Researcher: The target is a DUF3297 family protein from Rhizobacter sp.: MNEAKQAPDMPDRLSVDPRSPHHDAAVFEHEIGIRLNGKERFDVEEYCISEGWVKVPAGRALDRKGQPLTIKLKGKVEAFYR

The starting nanobody, numbered sequentially, is: EVQLAESGGGLVEPGGSLRLSCAASGRDILHLPMGWGRQAPGKQRELVATINGFNITKYVDSVKGRFTISRDNAKNTVYLQMNSLKPEDTAVYYCNAIFFYSPDYYDPSWGQGTQVTVSS

Computed backbone of the complex, before any changes:
């Protein structure tokens, strides 16, 4: 029986997409929050703290492969466990 | 365009449990914030739980601790586990997909709904 697990160090870069090299399933076992410029965002698909950006979808838009069209928003990125 | 099909509603006694399912098609929900709303007769629809691609969840206070939203990206499905049900939880429950254009502006897609009735 697993008890509450120790959270891994918060990655500098993290993606929701399990096919991304920046996906880390162990982080997703914990509740996290992501802020851009001090404001928490619910729509983030990927972040990078050191480079200072988040990727978010552009509404309903899809690319030619049928995947969400994303935009990169620059700013101060914070990621944290709740 | 995303299509949402809810199921799992029914009649249950107070204190009971139900698990709602929302099967999505037409679009992969992996990147998409999803949620559950409800509408009781004569009332406005209210959002009760949301979950995003990082499994970040939010709940309204009236269901916090009793309802749990979850997602299974492989099955393209979202769930709402409803425990300790009360008569005031009686409503049509709607799954939604949430399309953000900005932090303060989004466009939801709703399913057709599933009836939950909590009554003796």
């Amino acid at each position: 029986m697993n008890e509450a697990k120790q959270a891994p160090d918060m990655p500098d870069r993290l993606s929701v997409d399990p096919r991304s090299p920046h996906h880390d399933a162990a982080v997703f076992e914990h509740e996290i929050g992501i802020r851009l410029n001090g404001k928490e965002r619910f729509d983030v698909e990927e972040y990078c703290i050191s480079e200072g950006w988040v990727k978010v979808p552009a509404g309903r838009a899809l690319d030619r492969k049928g995947q969400p069209l994303t935009i990169k928003l620059k700013g101060k990125v914070e990621a944290f466990y709740r | 365009e995303v299509q949402l099909a809810e199921s799992g509603g029914g009649l249950v006694e107070p204190g009971g449990s139900l698990r709602l399912s929302c099967a999505a098609s037409g679009r992969d929900i992996l990147h998409l914030p999803m949620g559950w709303g409800r509408q009781a007769p004569g009332k406005q629809r209210e959002l009760v739980a949301t979950i995003n691609g990082f499994n970040i969840t939010k709940y309204v206070d009236s269901v916090k601790g009793r309802f749990t939203i979850s997602r299974d990206n492989a099955k393209n499905t979202v769930y709402l586990q409803m425990n300790s049900l009360k008569p005031e939880d009686t409503a049509v429950y709607y799954c939604n997909a949430i399309f953000f254009y900005s932090p303060d502006y989004y466009d939801p897609s709703w399913g057709q709904g599933t009836q939950v009735t909590v009554s003796s």

Modeller: All structures and binding outcomes here are computed, not measured.

Researcher: The first variant changes binder L to R at position 30, F to Y at 100, P to E at 103 and D to E at 107. The originals contact, respectively, target P18; F42, D43 and G59; R41; and R60. What happens?

Modeller: It is predicted to bind more weakly, with no reliable placement on the target. The starting design remains the reference.

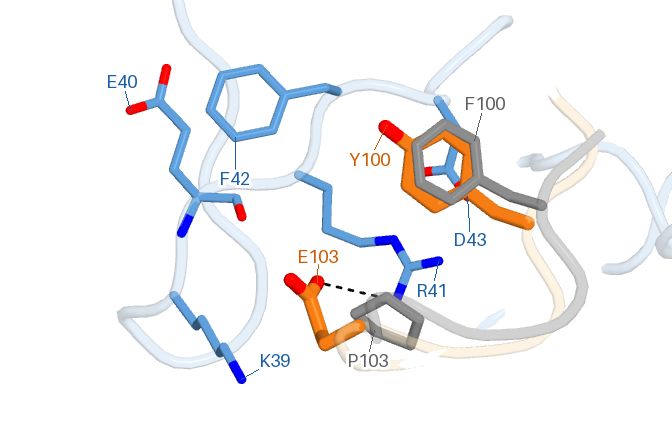
Substitutions at 100 and 103 near target R41, F42 and D43, with old side chains gray, new ones orange and target residues blue. Here and below, any dashes link polar atoms that lie close in one sampled model; the discussion ignores those that don't recur across predictions.

Researcher: What about L to R at position 30 alone, in CDR1 against target P18?

Modeller: That is predicted to diminish binding, and the placement is uncertain. A charged side chain probably suits the proline's nonpolar ring less well than leucine.

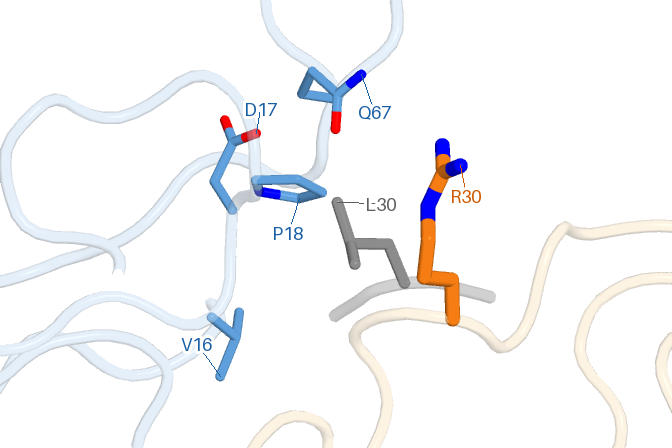
L to R at 30, near target V16, D17 and P18.

Researcher: And F to E at position 100? This CDR3 residue rests against target F42 and D43, with a backbone hydrogen bond to G59.

Modeller: The variant is predicted to bind more weakly, without a dependable pose. Glutamate gives up aromatic packing and may repel target D43.

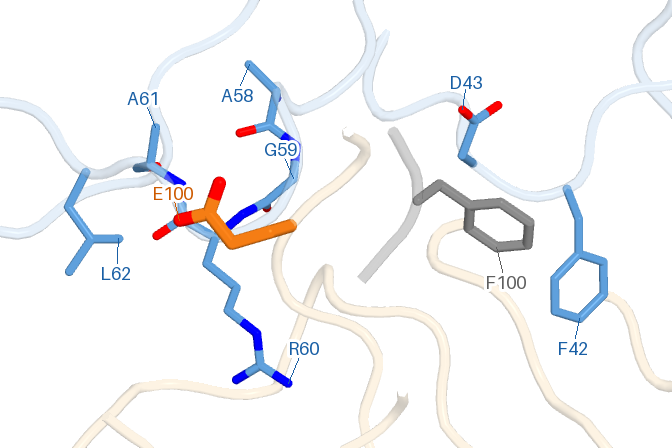
F to E at 100, overlaid on the reference pose near target F42 and D43.

Researcher: Take H to P at position 31, F to M at 100, D to R at 107 and S to F at 109. Binder H31 hydrogen-bonds to target E45, while D107 and S109 hold target R60.

Modeller: Together they are predicted to diminish binding, leaving the pose unresolved. Arginine facing target R60 is one plausible liability.

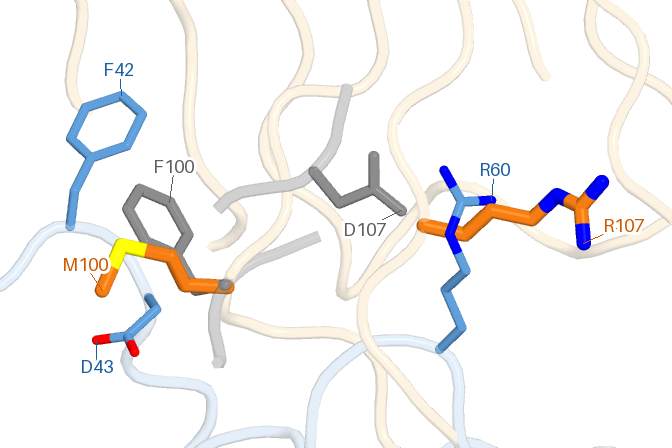
Substitutions at 100 and 107, overlaid on the reference pose near target F42, D43 and R60.

Researcher: How about L to E at position 30, F to D at 54, T to I at 57 and P to S at 108? Binder F54 nestles among target L14, V16, F28, I32, I34 and V44; T57 and P108 only graze the target.

Modeller: This variant is predicted to bind more weakly and has no trustworthy pose. Burying aspartate in that hydrophobic pocket would be costly, though its effect isn't isolated.

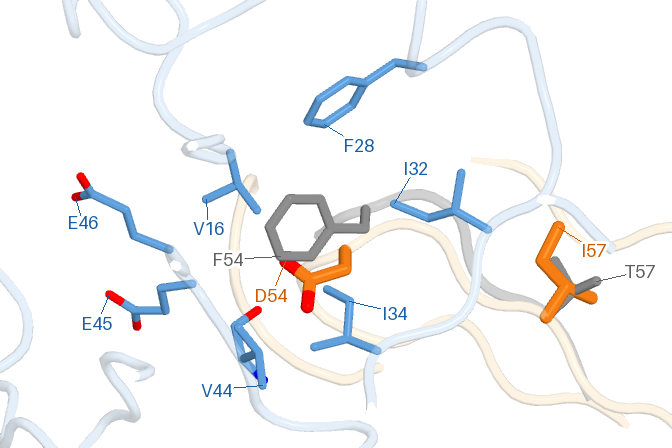
Substitutions at 54 and 57, overlaid on the reference pose near target F28, I32 and V44.

Researcher: Consider R to P at position 27, K to V at 58, Y to V at 101 and D to N at 107. Binder R27 skims the target; the others meet target F42, G59 and R60, respectively.

Modeller: The set is predicted to diminish binding, with no clear docking position. Asparagine cannot form the salt bridge to target R60, which may contribute.

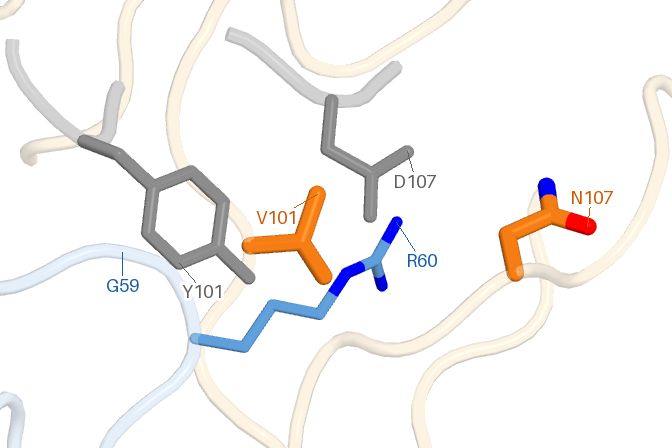
Substitutions at 101 and 107, overlaid on the reference pose near target G59 and R60.

Researcher: What about I to A at position 56, in CDR2 against target I32 and F42?

Modeller: It is predicted to boost binding greatly and becomes the reference. Alanine touches target F42 and R82. Binder F54 gains a backbone hydrogen bond to target I32 and contact with Y47, although its S15 contact goes, as does binder D104's salt bridge to target K39. The smaller side chain probably lets the loop settle closer.

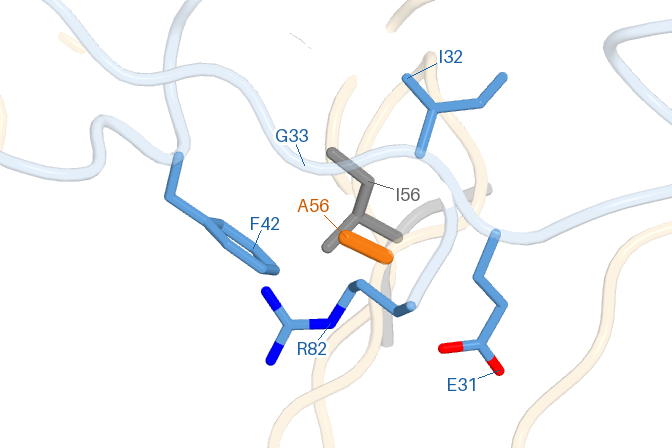
I to A at 56, near target I32, F42 and R82.

Researcher: Now R to T at position 27, L to P at 30, H to L at 31 and T to S at 57? These respectively brush target P68, touch P18, touch V16 and D17, and hydrogen-bond to E31.

Modeller: The variant is predicted to bind more weakly. Binder T27 and L31 find new contacts around target G66 to P68, but the P18 packing and E31 bond disappear, along with binder S109's bond to target R60. The losses apparently outweigh the gains.

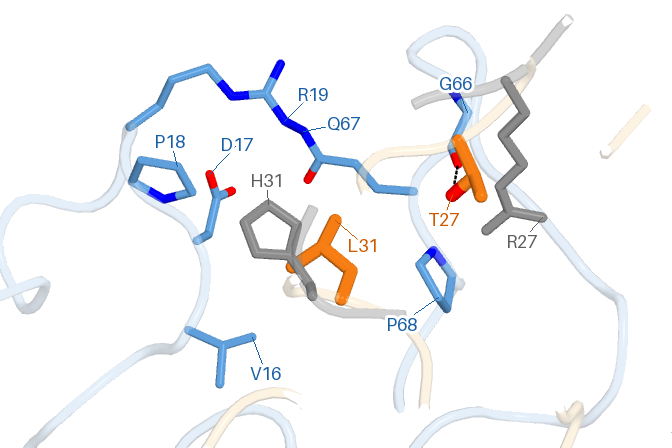
Substitutions at 27 and 31, near target V16, D17, G66 and P68.

Researcher: And I to E at position 51, F to M at 54, A to F at 56 and F to W at 99? Binder I51 grazes target F42, F54 fills the pocket, A56 meets F42 and R82, and F99 lies against G59 and R60.

Modeller: They are predicted to diminish binding sharply, and no convincing pose emerges. Restoring bulk at 56 while removing the pocket's ring may be responsible.

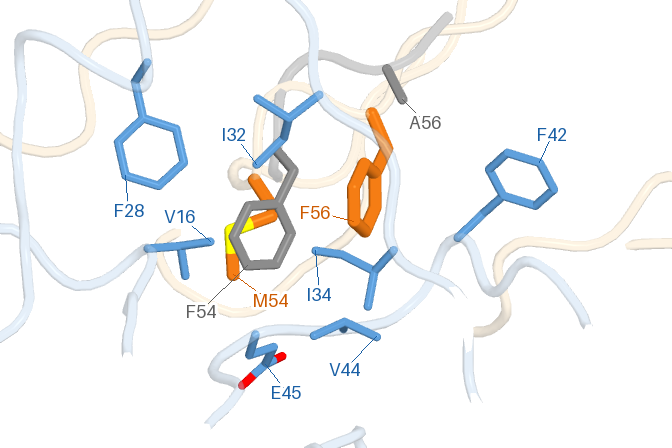
Substitutions at 54 and 56, near target F28, I32 and F42.

Researcher: What does F to V at position 99 do alone, against target G59 and R60?

Modeller: That variant is predicted to bind far more weakly, with its placement in doubt. Valine is probably too short to cover this loop as a ring does.

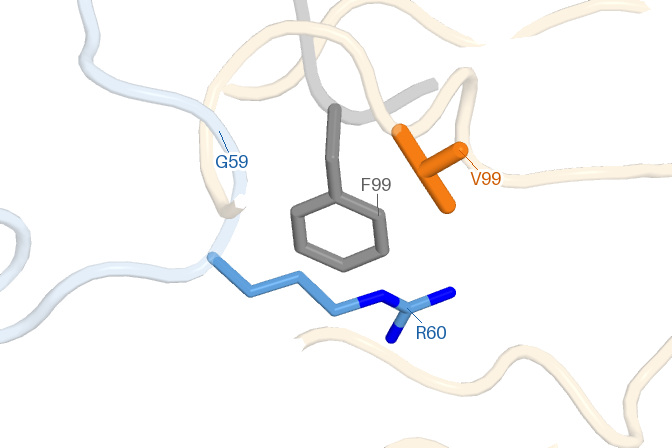
F to V at 99, overlaid on the reference pose near target G59 and R60.

Researcher: And P to Y at position 108, whose backbone hydrogen-bonds to target R60?

Modeller: This is predicted to boost binding, so it joins the reference. The backbone bond persists, and binder framework residue E1 gains a salt bridge to target R60. Tyrosine adds no evident contact, so the benefit may be indirect.

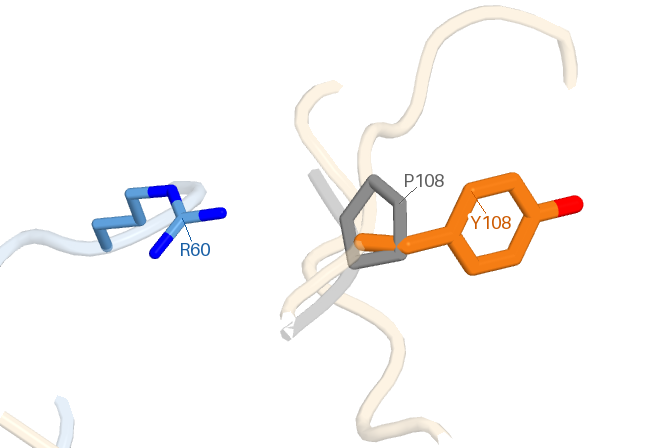
P to Y at 108, near target R60.

Researcher: Take T to S at position 50, N to Y at 55, and F to Y at both 99 and 100. Binder T50 touches target F42, N55 bonds to the F28 backbone and touches E31, and both rings adjoin G59.

Modeller: The variant is predicted to bind more tightly, and all four carry forward. Binder Y55 packs against target F28 and E31, the other three keep their contacts, and binder H31 loses target D17 and P68. These contacts don't clearly explain the gain.

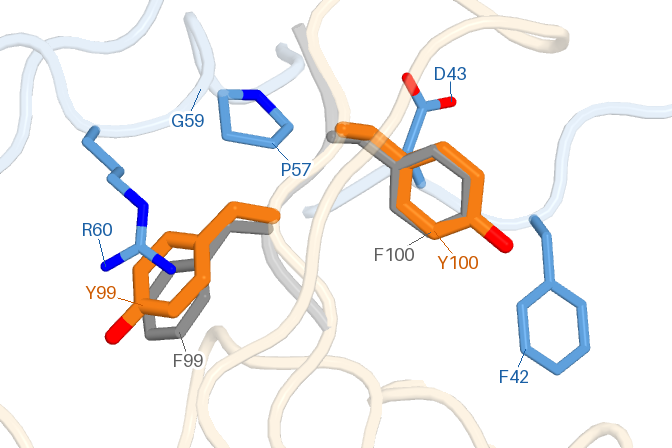
F to Y at 99 and 100, near target F42, D43, G59 and R60.

Researcher: How about R to F at position 27, H to P at 31, Y to D at 99 and Y to L at 101? Binder R27 brushes target P68, H31 bonds to E45, and both tyrosines cover G59.

Modeller: They are predicted to diminish binding severely. Binder F27 reaches target L62 and G66, but P31 loses the E45 bond, D99 leaves R60, and L101 makes only glancing contacts. Binder P33 and S50 also leave target F42, suggesting a shifted interface.

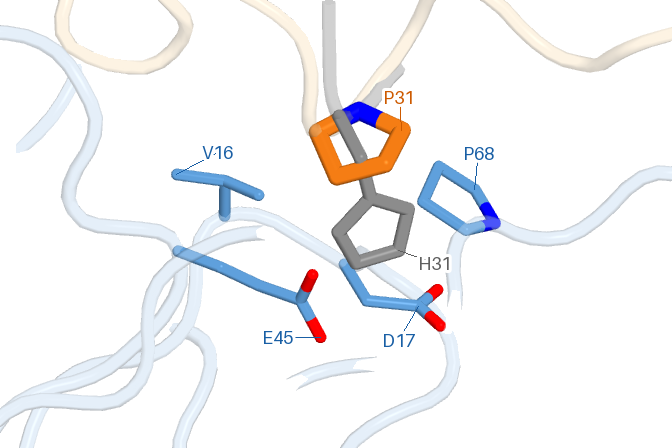
H to P at 31, near target V16, E45 and P68.

Researcher: And just Y to D at position 101, over target G59?

Modeller: It is predicted to bind much more weakly. Aspartate scarcely reaches the glycine, while binder Y100 shifts from target F42 to R41.

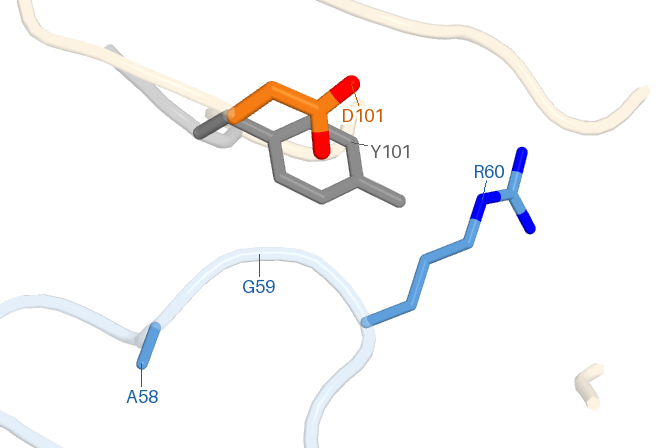
Y to D at 101, near target A58, G59 and R60.

Researcher: What about Y to N at position 101, at that same glycine contact?

Modeller: Asparagine is also predicted to diminish binding greatly, with the same shift of binder Y100. The problem therefore seems to be the missing ring more than charge: glycine exposes backbone that a flat side chain can cover.

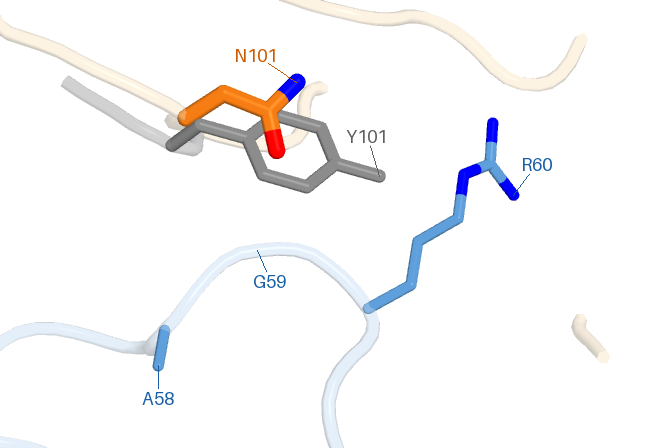
Y to N at 101, near target A58, G59 and R60.

Researcher: Consider F to Y at position 54, Y to P at 55, Y to Q at 108 and S to D at 109. The first occupies the pocket, the second touches target F28 and E31, and the others bond to R60.

Modeller: This variant is predicted to bind far more weakly. Binder D109 gains a salt bridge to target R60 and Y54 bonds to the V44 backbone, but Y54 loses L14, E45 and Y47, and P55 hardly makes contact. The new polar links seem not to repay the lost packing.

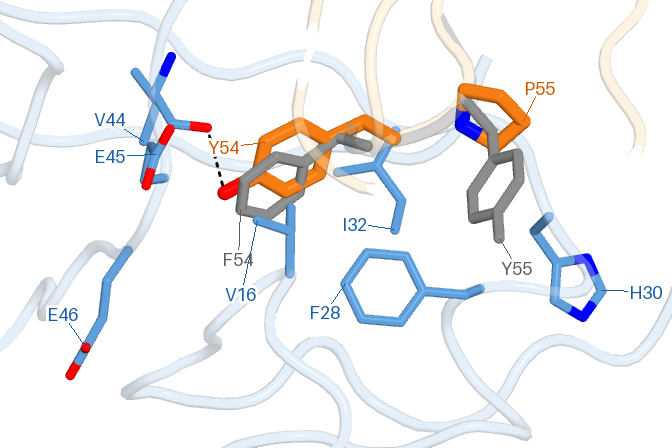
Substitutions at 54 and 55, near target F28, I32 and V44.

Researcher: And L to I at position 30, Y to G at 55, A to I at 56 and Y to F at 100? These currently touch, respectively, target V16 to P18; F28 and E31; R82; and F42, D43 and G59.

Modeller: The combination is predicted to diminish binding substantially. Binder G55 has no lasting contact, and I56 returns to target I32 and F42. Binder F54 loses its I32 bond and Y47 contact, consistent with bulk at 56 holding the loop away.

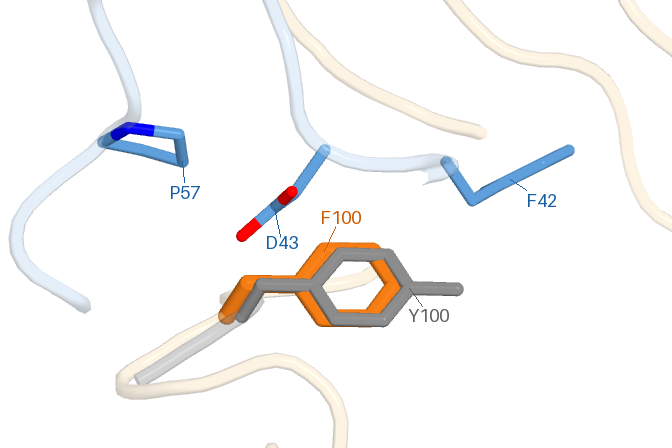
Y to F at 100, near target F42, D43 and P57.

Researcher: What about Y to N at position 55 alone, against target F28 and E31?

Modeller: Predicted binding is essentially unchanged, so tyrosine stays. Asparagine restores the hydrogen bond to target F28's backbone, apparently an even trade for ring packing.

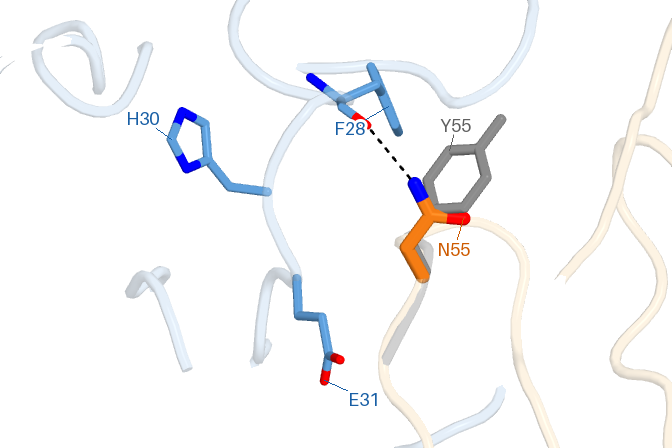
Y to N at 55, near target F28 and E31.

Researcher: And Y to F at position 100 alone, beside target F42, D43 and G59?

Modeller: It is predicted to bind about as tightly, and the reference stands. The contacts are the same, so the hydroxyl appears dispensable.

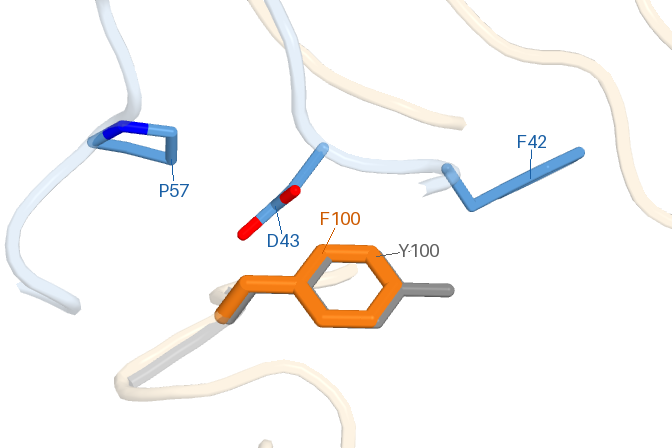
Y to F at 100, near target F42, D43 and P57.

Researcher: Which design is best overall?

Modeller: The reference, carrying S50, Y55, A56, Y99, Y100 and Y108, is predicted to bind far more tightly than the start, with a confidently modelled interface: EVQLAESGGGLVEPGGSLRLSCAASGRDILHLPMGWGRQAPGKQRELVASINGFYATKYVDSVKGRFTISRDNAKNTVYLQMNSLKPEDTAVYYCNAIYYYSPDYYDYSWGQGTQVTVSS

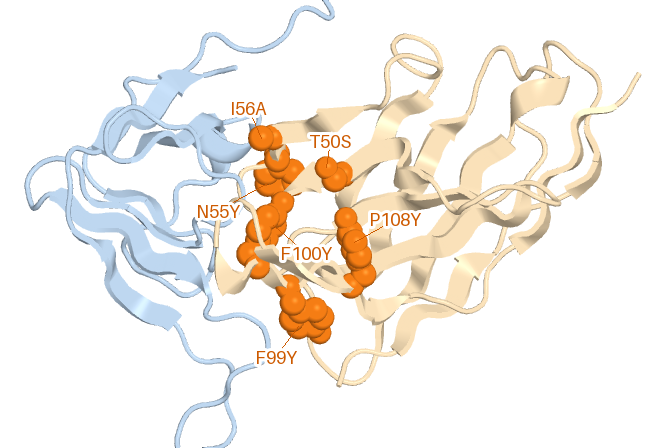
The final complex, target pale blue and binder pale orange, with changed side chains as orange spheres.

Researcher: What does this target want from a binder?

Modeller: The predictions favor phenylalanine at binder position 54 in the hydrophobic pocket, with a small residue at 56. They favor aromatic rings at 99, 100 and 101, covering target F42 and the G59 loop; phenylalanine or tyrosine serves at 100, and asparagine or tyrosine at 55. Tyrosine is preferred to proline at 108. Binder L30 against target P18, H31 bonding to E45, and the polar contacts from E1, D107 and S109 to target R60 look worth keeping, though of these only L30 is tested alone. The predictions argue against arginine at 30, bulk at 56, and short or acidic replacements for the rings at 99 to 101.